Side-chain substitutions in a minibinder directed at a PapB/FocB family regulator

The target was an Escherichia coli transcriptional regulator of fimbrial expression from the PapB/FocB family, with the sequence: MGNNDALLRVRIKQGALVPGKITEDQFCLLVEMSSIRSEKMVQALQEYLVQGKSRIAICENYNLGSSHFSISLDRLQRLSYLASQLSCYYQK

The starting design was a 73-residue minibinder: MKVKAKLFMRNLLGNTKIVEVLGPRTLRVYDASDPENPKIYEFKDIDYDVDELIDIAGDMLALEGYKDQKIEQ

Predicted starting complex, target first:
Amino acid sequence: MGNNDALLRVRIKQGALVPGKITEDQFCLLVEMSSIRSEKMVQALQEYLVQGKSRIAICENYNLGSSHFSISLDRLQRLSYLASQLSCYYQK
Amino acid sequence: MKVKAKLFMRNLLGNTKIVEVLGPRTLRVYDASDPENPKIYEFKDIDYDVDELIDIAGDMLALEGYKDQKIEQ
């Protein structure tokens, strides 16, 4: 039975980055923490997370491999999850 | 066998992961303490240049808690 897996997946979804719903300020903080160095990749991620553009169109426009984009997005997603977990140690 | 680049990264426990770029879609990843048990990653989307593969590998290992990149080309 995967009860522990389901509970873990619920916890991982905390801090989920919804495409198009991320503010520029939040995005910049995530990028800064990530140490992603590629300006091209940063712009592509911004168009996805902040502007809500199609990831297929973004990868085509920037000549990015979908695997590379997905892994970079996972970096931000995990940082956002960790930030959501840290928030309880700050009183706002 | 020709390794095009190597990436070394360490985790908090002091373990070192080694990544070898073998081709435009191929990474070989292993623990420095256990080099006889590598994991091969094959990307199926496009051909990547070496710098892109190093970025990909760094990101993959960062997700596993590795940091402090050292690159040899």

The site on the target comprised a loop around Gly65 and the helical surface that followed it. It ran from the small polar residues Ser66 and Ser67, past His68 and the hydrophobic Ile71, to a charged patch of Asp74, Arg75 and Arg78. A binder loop bearing Phe43, Asp45, Ile46 and Tyr48 covered the Gly65 end, and a binder helix lay along the rest. All structures and effects described here came from structure prediction, and binding was never measured.

The first mutant, Ile46→Arg, was predicted to bind more weakly than the starting design. Ile46 in the binder loop had rested against target Gly65, whereas the arginine mutant could not be placed reliably on the target. Glycine leaves its backbone exposed, offering a surface that probably suited a compact hydrophobic group better than a long, charged one.

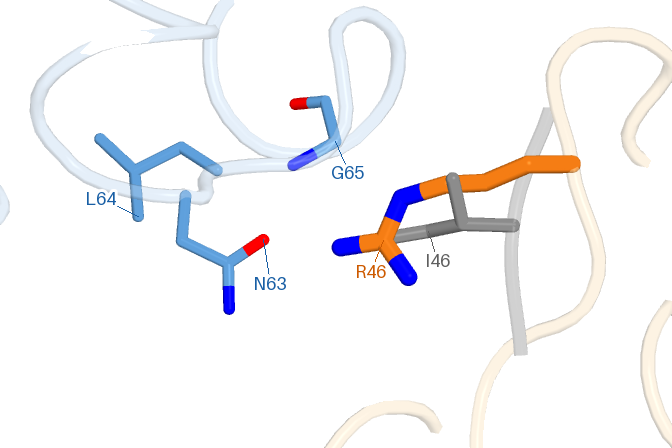
Ile46→Arg beside target Asn63, Leu64 and Gly65, with the old side chain in gray, the new one in orange and target residues in blue. In every panel, a dashed line is a polar contact in that particular model; a bond that most other predictions lack is treated as absent in the text.

Asp59→Tyr, in the binder helix, was also predicted to weaken binding. The aspartate had touched target Ile71, hydrogen-bonded to Ser72 and formed a salt bridge with Arg75. With tyrosine, no well-defined complex emerged, perhaps because the ring was too bulky for this position.

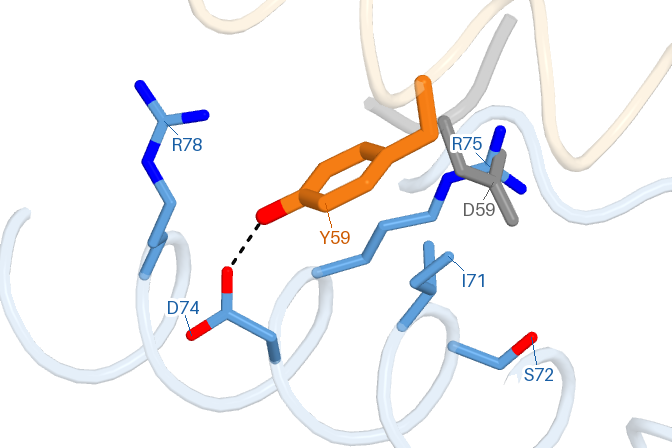
Asp59→Tyr with target Ile71, Ser72, Asp74, Arg75 and Arg78.

The Asp45→Glu mutant was expected to be a weaker binder. Asp45 had hydrogen-bonded to the backbone of target Ser66 and Ser67 and to the Ser67 side chain, but the mutant's placement was uncertain. Glutamate keeps the charge and adds a methylene group, so the reach of the carboxylate appeared to matter.

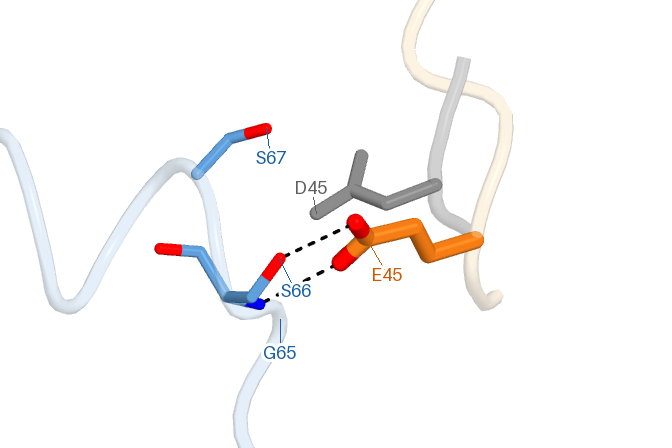
Asp45→Glu with target Gly65, Ser66 and Ser67.

Together, Gly58→Tyr and Asp59→Ser were predicted to strengthen binding, and this mutant became the running best. Tyr58 grazed target Arg75, where glycine had made no lasting contact. Ser59 gave up the salt bridge and the contacts with target Ile71 and Ser72, but lay against Arg75 and hydrogen-bonded to it. Binder Glu52 and Asp55 also came into contact with target His68, the latter forming a hydrogen bond. A smaller residue at position 59 may have let the helix settle more favorably, although this mutant did not separate the two substitutions.

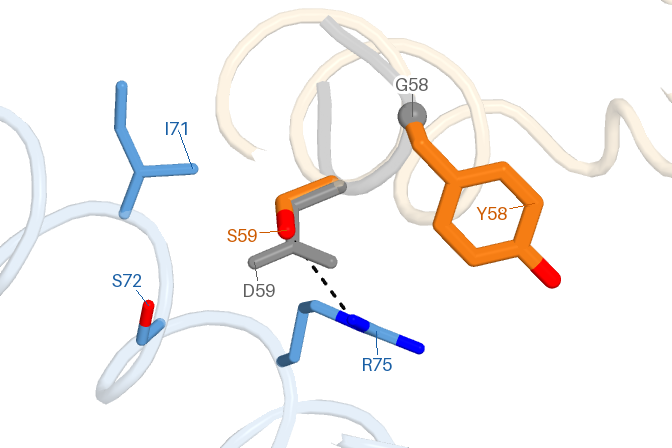
Gly58→Tyr and Asp59→Ser with target Ile71, Ser72 and Arg75.

Leu63→Pro left predicted binding essentially unchanged and was not retained. Leu63 in the binder helix had lain against target Asp74, Arg75 and Arg78, while proline only brushed Arg78. Packing of binder Glu52 on target His68, and of binder Ser59 on target Arg75, also disappeared. The contacts did not explain why these losses were tolerated.

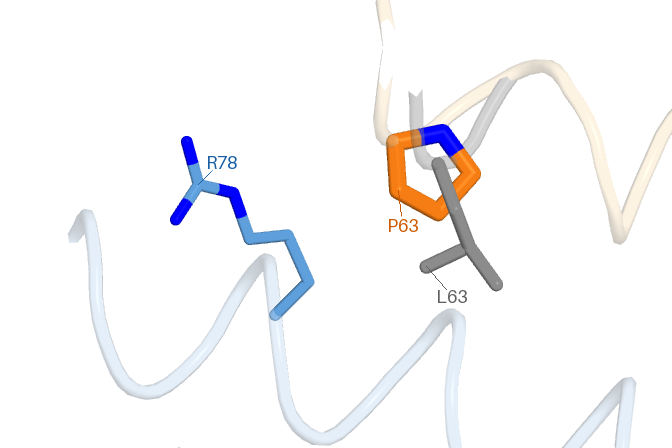
Leu63→Pro with target Arg78, the earlier binder superimposed on the mutant's pose.

Tyr48→Phe was predicted to weaken binding greatly. In the running best, this loop tyrosine sat against target Gly65 and His68 and hydrogen-bonded to the His68 backbone. The mutant had no dependable binding mode. Since phenylalanine lacks only the hydroxyl, that group probably helped to anchor the loop.

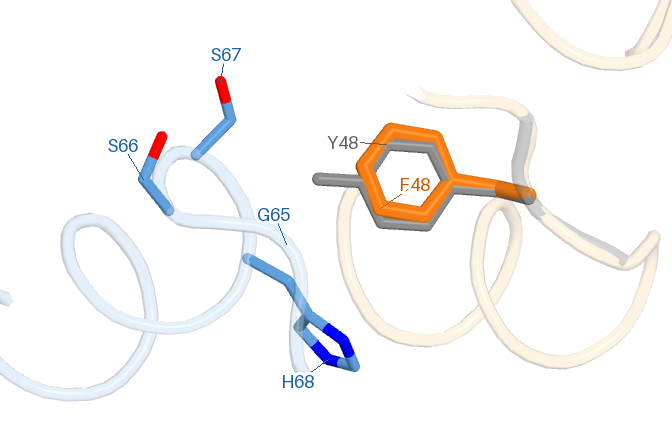
Tyr48→Phe superimposed on the earlier pose, with target Gly65, Ser66, Ser67 and His68.

The Met60→Trp mutant was predicted to bind much more tightly and became the running best. Like methionine, tryptophan packed from the helix against target Ile71. In addition, binder Leu63 now reached Ile71, and binder Asp55 gained a salt bridge with target Arg75. The broad, rigid indole may have covered the hydrophobic isoleucine more fully and seated the neighboring residues better.

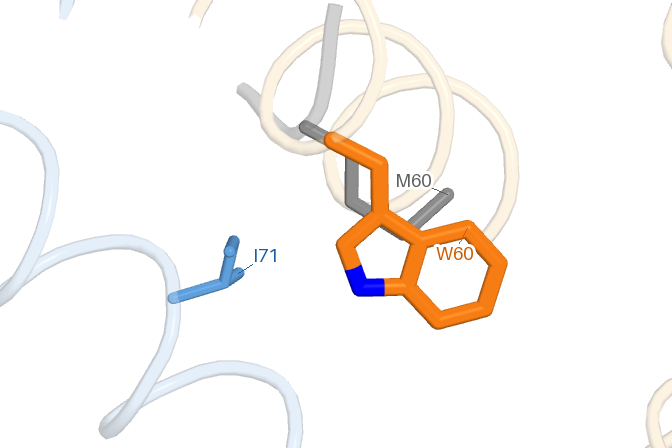
Met60→Trp with target Ile71.

Asp45→His was expected to give a much weaker binder. The aspartate had held target Ser66 and Ser67 through their backbone and side chains, and without it the complex was poorly defined. Backbone amides near the start of a helix commonly favor a small anionic acceptor, for which an imidazole was probably a poor replacement.

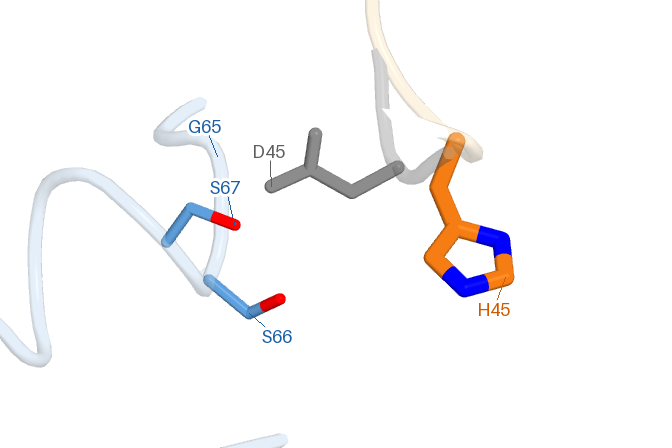
Asp45→His superimposed on the earlier pose, with target Gly65, Ser66 and Ser67.

Combining Ser59→Tyr with Gly65→Trp in the binder was predicted to weaken binding sharply. Ser59 had fitted against target Ile71 and Arg75, hydrogen-bonding to the latter, while the binder's own Gly65 lay in a loop without stable target contact. No reliable arrangement was found for the mutant. Crowding at position 59 would agree with the earlier tyrosine result, but the tryptophan could also have contributed.

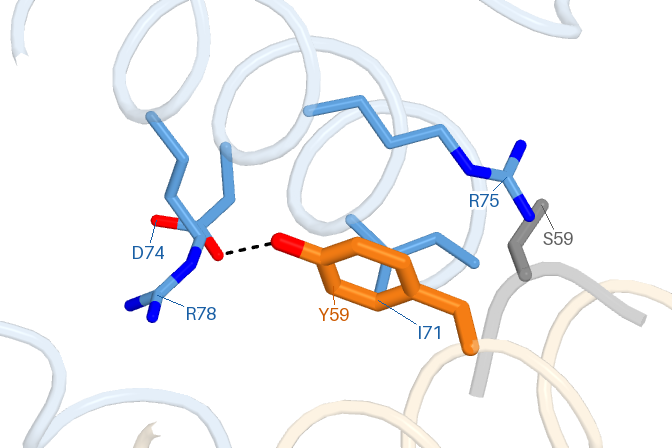
Ser59→Tyr with target Ile71, Asp74, Arg75 and Arg78.

The mutant carrying Ala62→Asp and Leu63→Asp was predicted to bind more weakly. Unlike the alanine, Asp62 engaged the target, through a hydrogen bond to Ser35 and a salt bridge with Arg75. Asp63 exchanged leucine's packing on target Ile71, Asp74 and Arg78 for salt bridges with Arg75 and Arg78. Binder Asp55 and Tyr58 shifted from target Arg75 to Arg37, which binder Gln69 also reached, and binder Glu52 left target His68. The new ion pairs apparently did not repay the lost packing and the rearrangement, possibly because charged groups must shed water to pair.

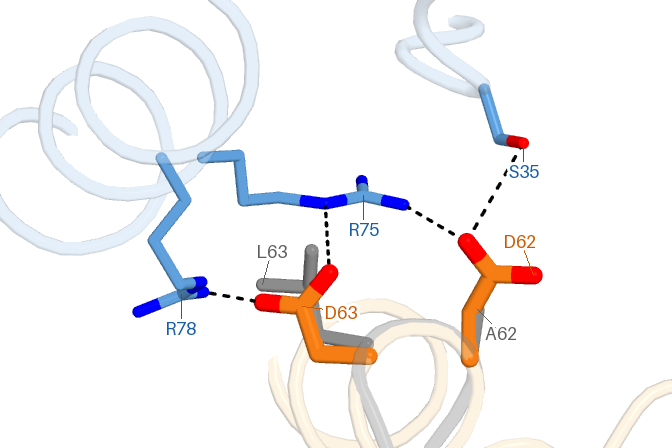
Ala62→Asp and Leu63→Asp with target Ser35, Arg75 and Arg78, the earlier binder superimposed on the mutant's pose.

Tyr58→Ser with Ser59→Asp was expected to yield a far weaker binder. Both replaced residues had leaned on target Arg75, and Ser59 also on Ile71, whereas the mutant lacked a trustworthy placement. Loss of the ring, return of the carboxylate or both could have been responsible.

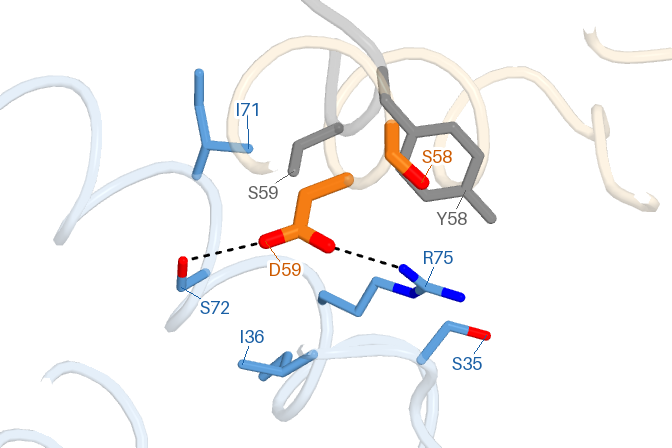
Tyr58→Ser and Ser59→Asp with target Ser35, Ile36, Ile71, Ser72 and Arg75.

Ala57→Gly was predicted to strengthen binding and was carried into the running best. Neither residue made persistent contact with the target from this helical position. Glycine usually destabilizes helices, and the contacts offered no explanation for the gain.

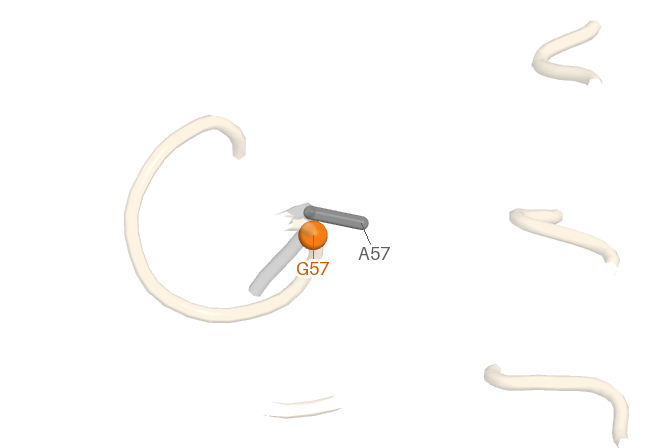
Ala57→Gly, with no target residue near enough to be drawn.

With Asp55→Pro, the design was predicted to bind much more weakly. Asp55 had linked two target residues, hydrogen-bonding to His68 and pairing with Arg75, and the proline mutant could not be positioned with any certainty. Proline removes the carboxylate and a backbone hydrogen-bond donor, so it may have both broken these links and distorted the helix.

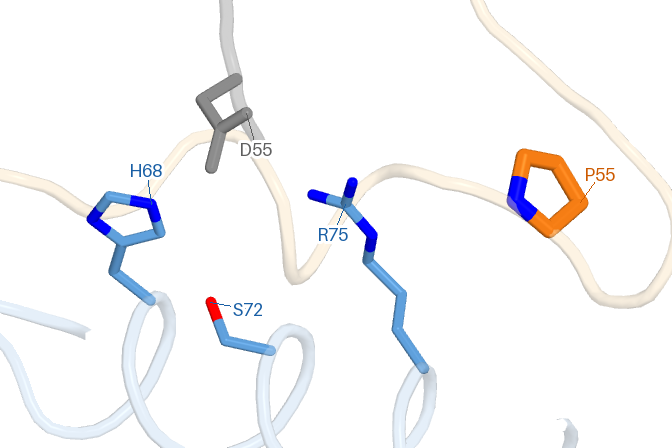
Asp55→Pro superimposed on the earlier pose, with target His68, Ser72 and Arg75.

Phe43→Leu and Tyr58→Ala together were predicted to weaken binding greatly. Phe43 had rested on target Ser67, but leucine made no lasting contact, and alanine kept only a marginal touch on target Arg75 where Tyr58 had packed. Binder Asp45 also lost its contact with target Gly65. Smaller side chains seemed to leave both ends of the site less well covered, though the cost could not be assigned to either substitution.

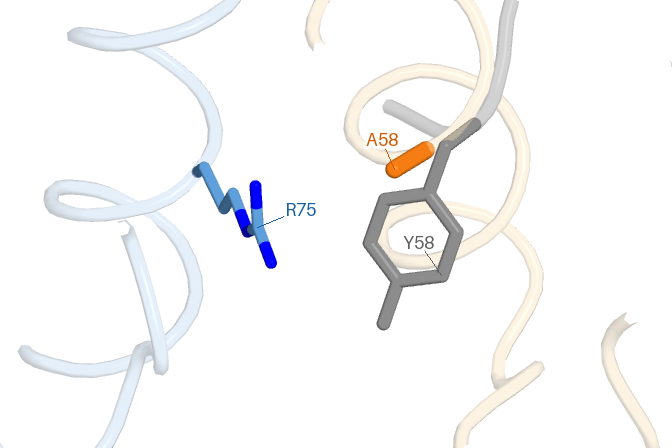
Tyr58→Ala with target Arg75.

The Asp45→Thr mutant was expected to be a much weaker binder. Asp45 had touched target Gly65 and hydrogen-bonded to Ser66 and Ser67, while threonine gave no convincing complex. Taken with glutamate and histidine, this suggested that the position required both the charge and the length of aspartate.

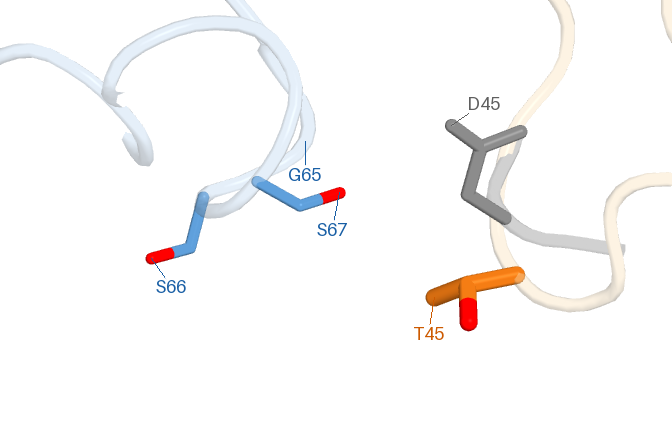
Asp45→Thr with target Gly65, Ser66 and Ser67.

Ser59→Asp alone was predicted to weaken binding severely. Serine's packing on target Ile71 and Arg75 and its hydrogen bond to Arg75 gave way to an unresolved binding mode. This isolated a preference for serine in the running best, even though aspartate had formed a salt bridge in the starting design. With binder Asp55 already paired to target Arg75, another carboxylate one turn away may have brought repulsion or crowding.

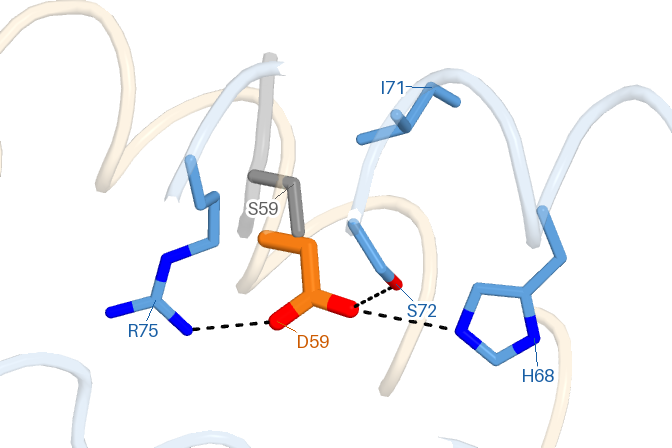
Ser59→Asp with target His68, Ile71, Ser72 and Arg75.

The best design overall carried Ala57→Gly, Gly58→Tyr, Asp59→Ser and Met60→Trp. It had a confidently modelled interface and was predicted to bind much more tightly than the starting design. Its sequence was: MKVKAKLFMRNLLGNTKIVEVLGPRTLRVYDASDPENPKIYEFKDIDYDVDELIDIGYSWLALEGYKDQKIEQ

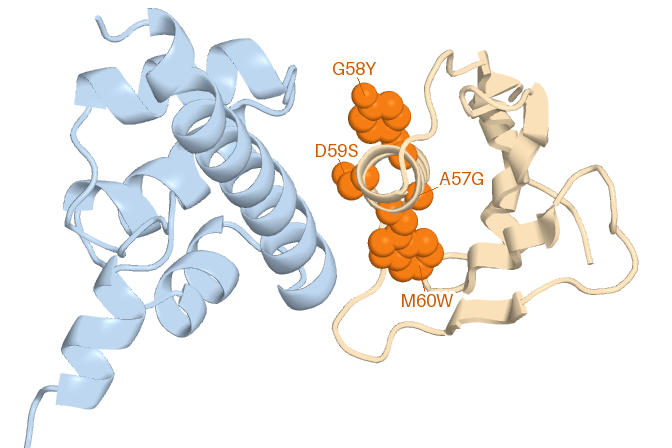
The final complex, with the target in pale blue, the binder in pale orange and side chains that differ from the start as orange spheres.

In sum, the predictions favored a binder loop closely matched to target Gly65 through His68, with aspartate at position 45 for the serines, hydrophobic isoleucine at 46 and tyrosine, including its hydroxyl, at 48. In the binder helix, they favored Asp55 between target His68 and Arg75, a small polar serine at 59, and a large aromatic residue at 60 over target Ile71. Binder Gly57 helped for unclear reasons, Phe43 and Tyr58 were supported only by combined substitutions, and Leu63 could give way to proline. The predictions argued against replacing binder Asp45, placing arginine at 46 or proline at 55, putting tyrosine or aspartate at 59, or adding paired acids at 62 and 63, despite the target's nearby arginines.